Redesigning a minibinder for the UPF0102 protein DXB92_02795

The target is the UPF0102 protein DXB92_02795 from Eubacteriales: MKTTEIGRLGETAVCRQLEQQGYSIVRRNFCVRGGEIDIIAENGEYLAFVEVKTRKPNSLTSGFDDVTAKKQARLIQTAAVWCAEHPTELQPRFDIACVVMQGKQILSVDYLENAFDTTGSDFIF

The starting design is a 66-residue minibinder: MTAEERAERDIRMYYLMLRIAVKYARKRGPALVARTREAAERQAERKPKEYGTPEFKQRVEDIFAQ

This is the structural model for those sequences.
């Protein structure tokens, strides 16, 4: 089974969970030079930019701990490009979904809203 | 987290995103800059308690002036 197929199954599971929670999926796999966003979803208040990470059940690390400041800045810049091209009245929010998979089987979807801490950050873009 | 603390977090993220979006829009042309400004104005109309303040209006004007 290919790693790309596992990734797509994980993203689909996250999309299904978001839809169950009242989100509409706006875009999957948005790519620009220098960045990409796995899922863009909206409800009546938030425009959620979601990073999806997959891991095996015996992984010793949490998927939530692996997004570096550099990766966060890249995601924020990519999301801002989306918002410039698709102006919105919704509040942007950056989320991480961690999908635990064994083969093609989804064991869990753990979702963290507002995963990026920008307090005291002076990102230069 | 209190409602006030959530609003402060959200508006800080909004300003960061707007700064980047305006910088990008300037490279693309004045029509996209105008649409970006209109979106910020609609944000204030949508949530007047949080985004309809003189502070928000001034901060948005500062962002577009850069």
């Amino acid at each position: 089974m290919k790693t790309t197929e596992i990734g797509r199954l994980g993203e689909t599971a996250v999309c299904r969970q978001l839809e169950q929670q009242g989100y509409s999926i706006v875009r999957r796999n948005f790519c620009v030079r220098g960045g990409e966003i796995d899922i863009i979803a909206e409800n009546g208040e938030y425009l959620a930019f979601v990073e999806v990470k997959t891991r095996k059940p015996n992984s010793l690390t949490s998927g939530f701990d692996d997004v570096t400041a550099k990766k966060q800045a890249r995601l924020i810049q990519t999301a801002a490009v989306w918002c410039a091209e698709h102006p919105t009245e919704l509040q942007p929010r950056f989320d991480i979904a961690c999908v635990v998979m064994q083969g093609k089987q989804i064991l869990s979807v753990d979702y963290l809203e507002n995963a990026f801490d920008t307090t005291g950050s002076d990102f230069i873009f | 987290m209190t409602a006030e603390e959530r609003a402060e977090r959200d508006i800080r993220m909004y300003y960061l995103m707007l700064r980047i979006a305006v910088k990008y829009a300037r490279k693309r042309g004045p029509a996209l800059v105008a649409r970006t400004r209109e979106a910020a104005e609609r944000q204030a109309e949508r949530k007047p308690k949080e985004y309809g303040t003189p502070e928000f209006k001034q901060r948005v004007e500062d962002i577009f002036a850069q």

Every structure and binding outcome described here comes from computation, not from experiment.

What does A21W/R35N, spanning the binder's first and second helices, do to the starting baseline? Computed binding goes down sharply. Trp21 keeps alanine's contact with target Ala84 and adds Cys83, while Asn35 loses arginine's contact with target Pro87. Binder Arg12 also loses its hydrogen bond to target Thr119. Either replacement could be responsible, and neither is kept.

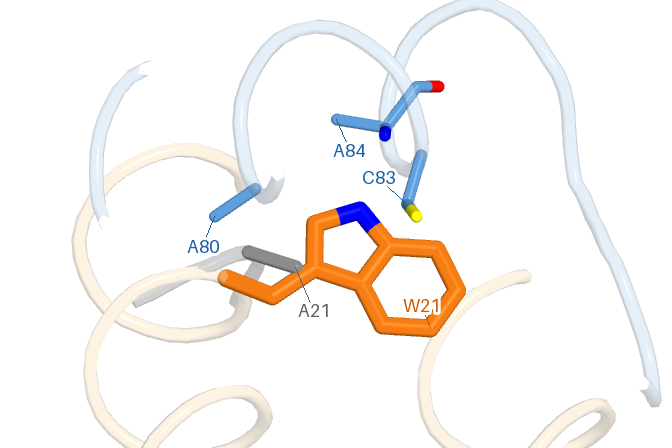
A21W beside target Ala80, Cys83 and Ala84, with the old side chain gray, the new one orange and the target's residues blue. Dashes in these pictures mark polar contacts in a single prediction; the text goes by what most predictions agree on, which may be fewer bonds.

How does R35W fare by itself? It too sends computed binding far down. Tryptophan rests against target Pro87 as arginine did, and binder Lys47 loses its packing with target Glu45. These modest changes do not explain so large a fall.

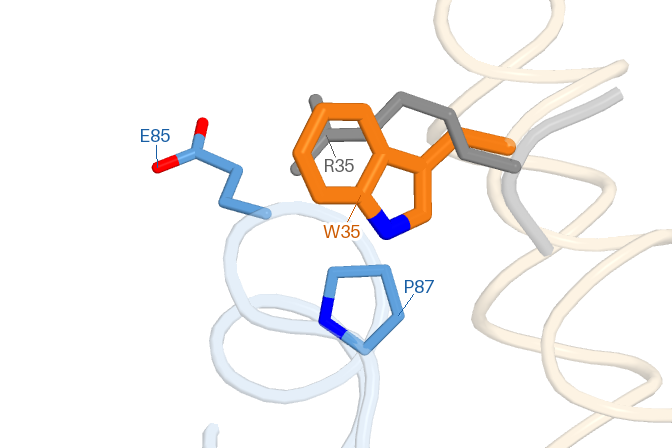
R35W near target Glu85 and Pro87.

What about exchanging two first-helix tyrosines with Y15L/Y24E? Computed binding goes up, and this mutant becomes the baseline. Position 15 has no lasting target contact before or after. Tyr24 lay across target Val81, Ala84 and Glu85, hydrogen bonding to the last, whereas Glu24 touches only Val81. Elsewhere some hydrogen bonds disappear, but binder Arg9 and Met13 reach target Asp117, and binder Met17 reaches target Phe49. The helix may sit better overall, though neither replacement can be credited alone.

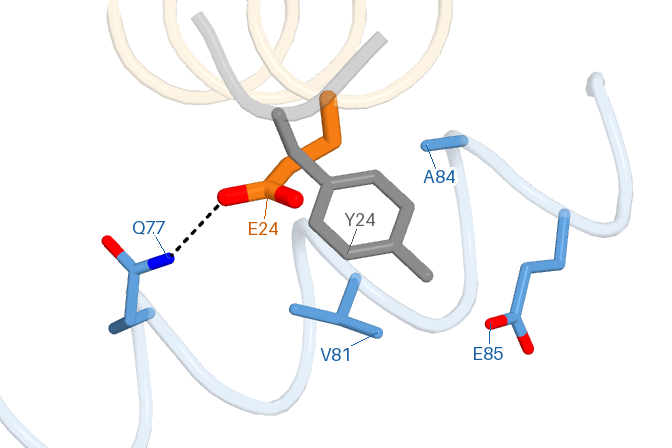
Y24E among target Gln77, Val81, Ala84 and Glu85.

Does the first helix suit an aromatic ring, as in D10F? Computed binding goes down. Phe10 preserves aspartate's packing and backbone hydrogen bond with target Gln91 and adds contacts with target Tyr46 and Asn114. Despite the extra contact, this fairly polar patch may prefer a small polar side chain.

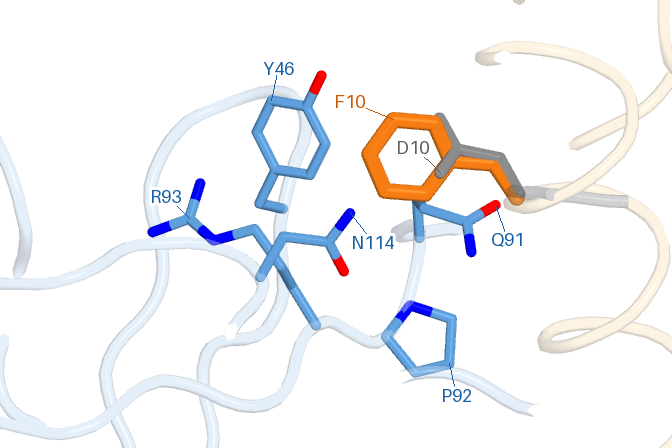
D10F with target Tyr46, Gln91 and Asn114.

What happens with D10P/Y14E, a turn apart on that helix? The result is a steep drop in computed binding. Pro10 only grazes target Gln91, and both its backbone hydrogen bond and binder Tyr51's bond to that residue vanish. Glu14 settles against target Pro92, which tyrosine only brushed. Proline may distort the helix, but its effect cannot be separated from glutamate's.

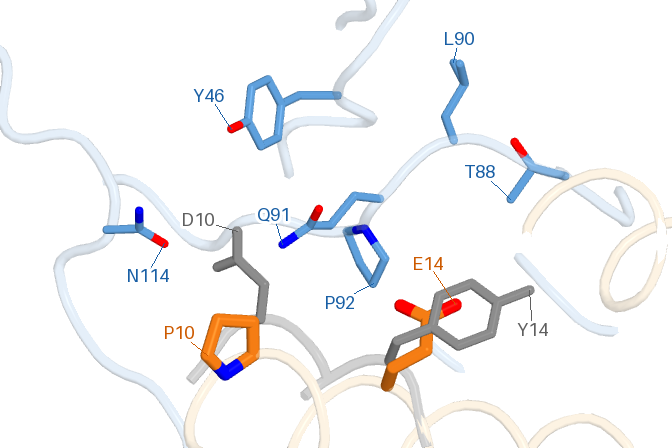
D10P/Y14E near target Leu90, Gln91 and Pro92.

How does the baseline respond to the charge reversal E24R? Computed binding falls a long way. Arginine touches target Val81 just as glutamate did, but packing is lost between binder Met13 and target Asp117, and between binder Arg28 and target Glu85. A positive charge close to the binder's own Lys23 and Arg28 may be unfavorable.

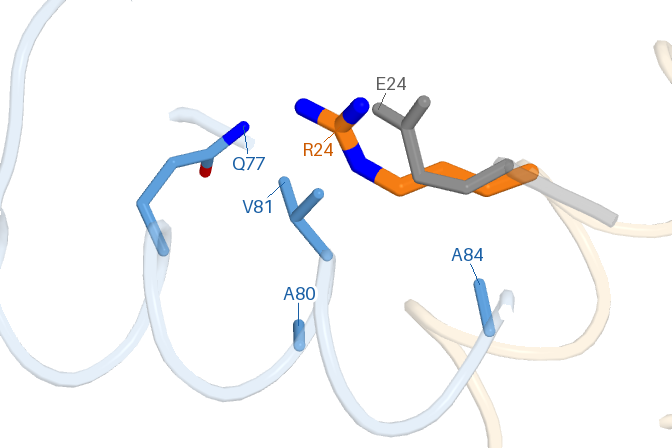
E24R beside target Gln77, Ala80, Val81 and Ala84.

What if D10G removes a side chain altogether? Computed binding goes down steeply. Gly10 retains the backbone hydrogen bond to target Gln91 but no longer nestles against it. Binder Arg9 gains a salt bridge to target Asp117 and a hydrogen bond to Thr119, yet the lost packing and glycine's weak helix preference may outweigh them.

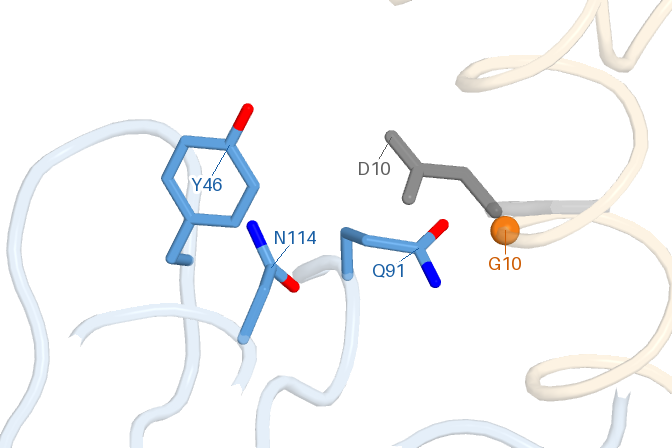
D10G with target Tyr46, Gln91 and Asn114.

What does M17F do in the middle of the first helix? It brings a large decline in computed binding. Met17 fits among target Phe49, Ile76, Ala79, Ala80, Pro92 and Phe94. Phenylalanine gains Cys83 but loses Ile76 and Phe94, and binder Ile20 and Ala21 lose contacts too. A rigid ring probably cannot follow this hydrophobic pocket as flexible methionine does.

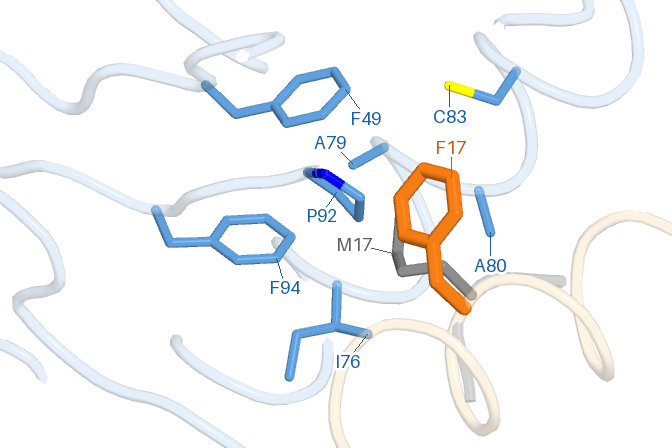
M17F among target Phe49, Ile76, Cys83, Pro92 and Phe94.

Does the nonpolar replacement E24L make a difference? Computed binding holds about level, so Glu24 stays. Leucine keeps target Val81 and adds Ala84, while other contacts come and go. Negative charge therefore seems unnecessary here. Binder Arg28 again loses its packing with target Glu85, suggesting that this loss alone does not explain E24R.

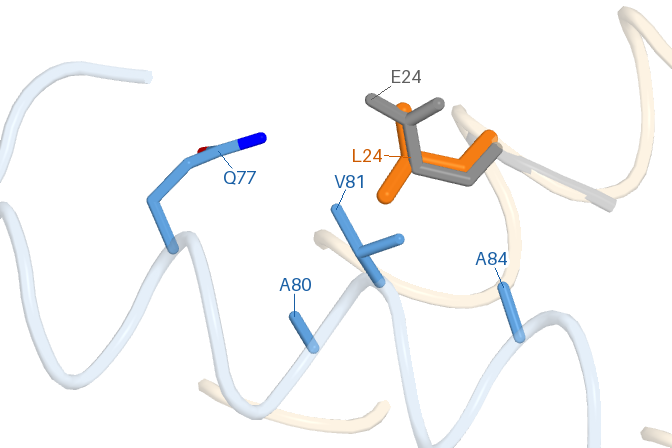
E24L near target Val81 and Ala84.

And I20L, which moves a side-chain branch on the first helix? Computed binding goes up, giving a new baseline. Ile20 touched target Ala80 and Phe125, whereas Leu20 keeps only Ala80, and binder Met17 loses target Phe49. The contacts do not explain the gain, although leucine's greater preference for helices might contribute.

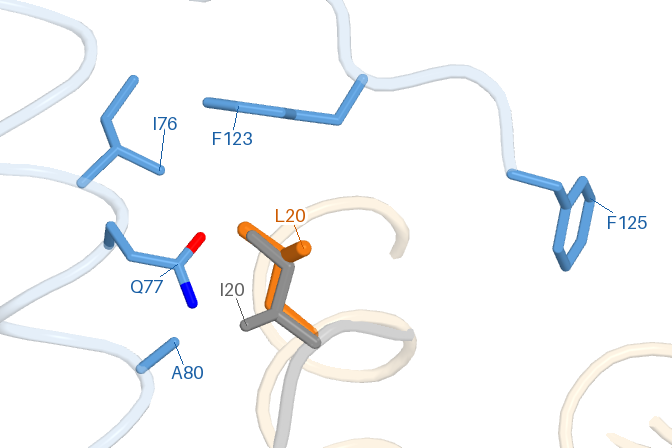
I20L with target Ile76, Ala80 and Phe125.

What comes of R9A/K47R, in the first helix and the loop after the second? Computed binding is essentially unchanged, and the pair is not kept. Binder positions 9 and 13 both lose target Asp117. Arg47 trades lysine's salt bridge with target Glu45 for a hydrogen bond to target Gln91. The old contacts may be dispensable, or the effects may cancel.

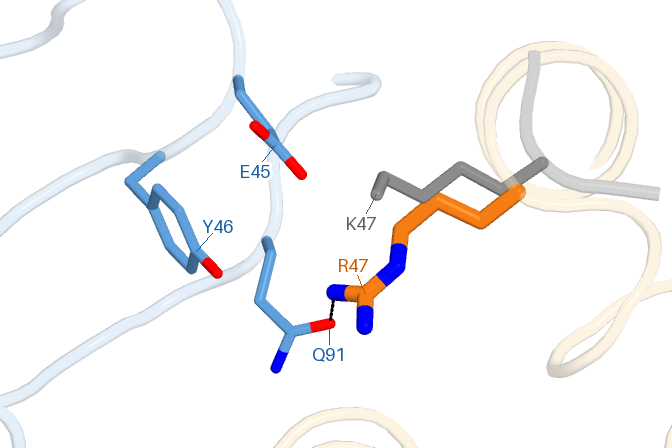
K47R beside target Glu45, Tyr46 and Gln91.

How does the second helix take A39N? This mutant's computed binding goes down. Asparagine keeps alanine's contacts with target Pro87 and Thr88 and adds a hydrogen bond to the Pro87 backbone, while binder Gln43 loses touch with target Glu89. The new bond may not repay the cost of fitting a larger, polar group so close to the target's loop.

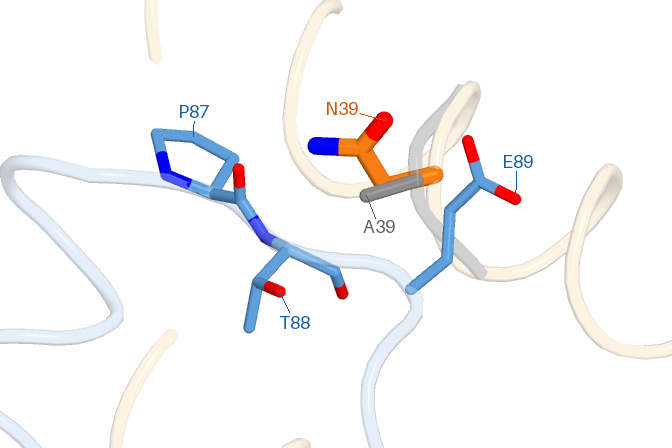
A39N against target Pro87, Thr88 and Glu89.

Does R42K, a turn farther along, matter? Computed binding stays about the same, and the baseline stands. Lysine lies against target Glu89 as arginine did, and binder Tyr14 gains contact with target Pro92. Either long, positive side chain appears to suit the acidic Glu89.

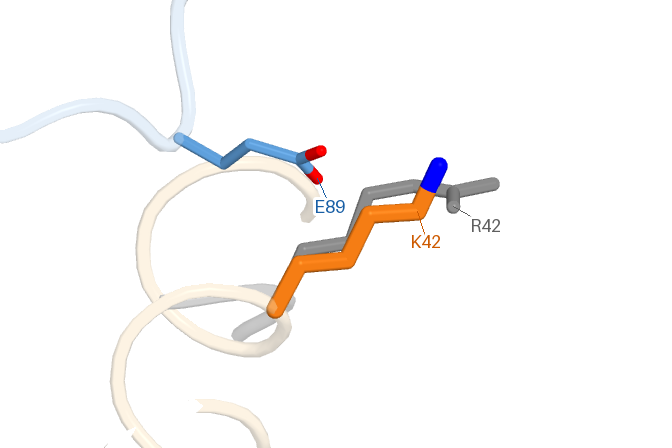
R42K beside target Glu89.

What about the same exchange at that helix's end, R46K? There is no real movement in computed binding, so Arg46 remains. Lysine keeps the hydrogen bond to the backbone of target Gly44 and still touches Glu89. It lacks arginine's bond to the Glu89 backbone, which apparently matters little.

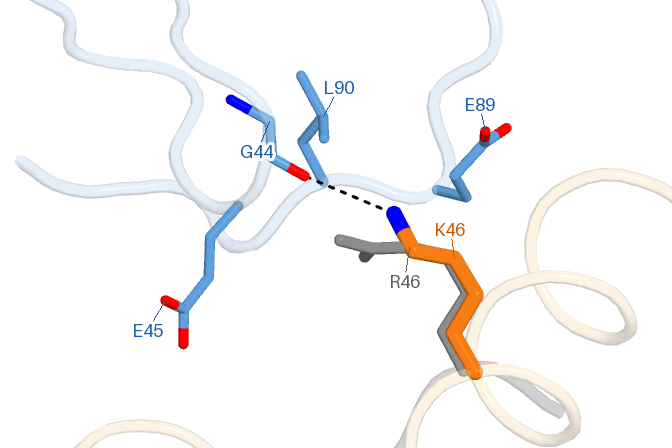
R46K near target Gly44 and Glu89.

What follows when R19E/R28V removes two first-helix arginines? Computed binding is about even with the baseline, which is retained. Glu19 loses a glancing contact with target Phe125, and Val28 gives up the packing and salt bridge with target Glu85. That bridge seems inessential, at least in this combination.

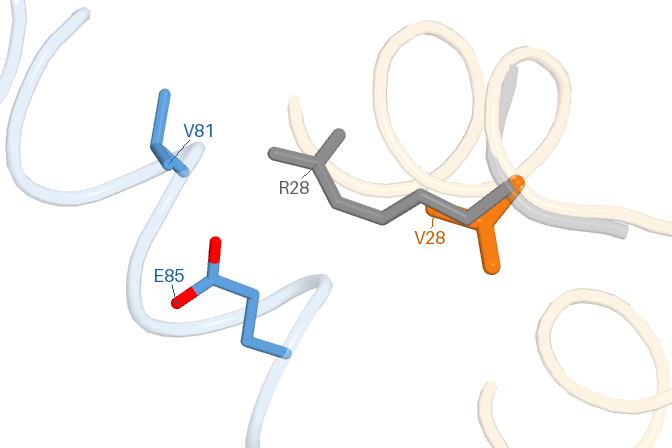
R28V with target Val81 and Glu85.

How does A21T, a modest enlargement on the first helix, fare? Computed binding rises, and the mutant becomes the baseline. Threonine touches target Cys83 and Ala84, as alanine did. Binder Asp10 regains a hydrogen bond to target Tyr46, binder Glu24 takes over target Ala80 from Leu20, and contacts with target Asp117 are lost. The added bulk may subtly reseat the helix.

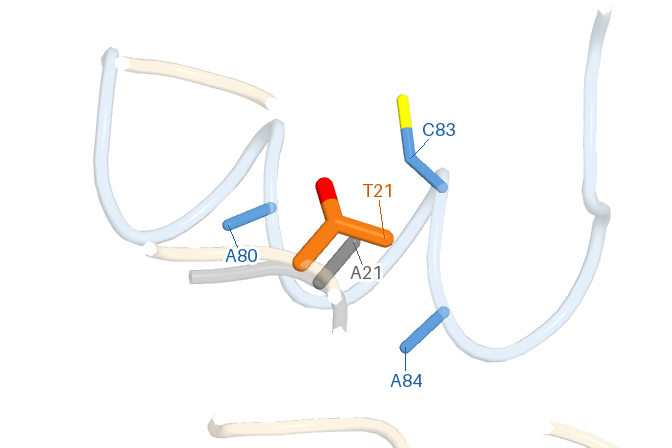
A21T beside target Ala80, Cys83 and Ala84.

Does L32F change anything on the second helix? Computed binding remains roughly where it was, and Leu32 stays. Leucine rested on target Pro87, while phenylalanine only skims target Ala84 and Glu85, suggesting some tolerance at this position.

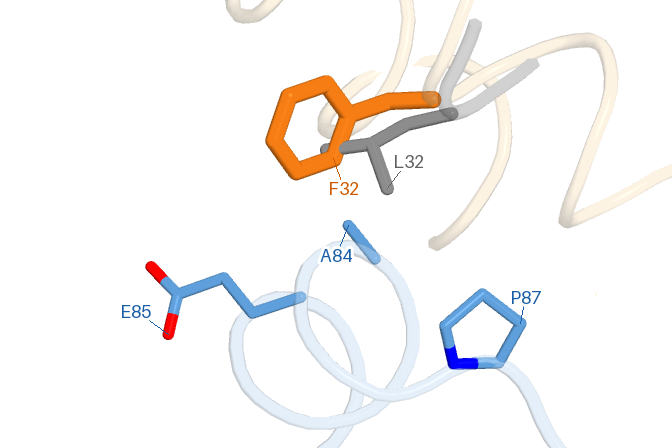
L32F near target Ala84, Glu85 and Pro87.

The best design overall carries Y15L/I20L/A21T/Y24E, with computed binding far above the start and a confidently predicted interface: MTAEERAERDIRMYLLMLRLTVKEARKRGPALVARTREAAERQAERKPKEYGTPEFKQRVEDIFAQ

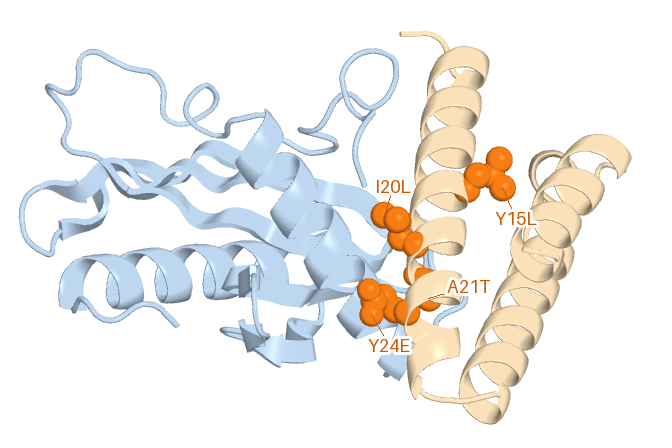
The final complex, with the target pale blue, the binder pale orange and the side chains that differ from the start as orange spheres.

For this target, the predictions favor a first helix with a closely fitted hydrophobic face. Binder Met13 and Met17 meet target Pro92 and Phe94, with Met17 also covering Ala79 and Ala80, while binder Leu16 and Leu20 meet target Phe125. Methionine is preferred to phenylalanine at binder position 17, leucine to isoleucine at 20, and threonine to alanine at 21. Flanking that face, aspartate does best of the residues tried at 10, beside target Tyr46 and Gln91, and either glutamate or leucine serves at 24, beside target Val81.

On the second helix, the predictions favor small Ala39 against target Pro87 and Thr88, and arginine over tryptophan at 35. Arginine and lysine both serve at 42 and 46, near target Glu89. The replacements to avoid are phenylalanine or glycine at 10, phenylalanine at 17, arginine at 24, tryptophan at 35 and asparagine at 39, along with the pairs A21W/R35N and D10P/Y14E. Added contacts alone are a poor guide to computed binding here, and small changes in side-chain shape do more for it than new aromatic rings.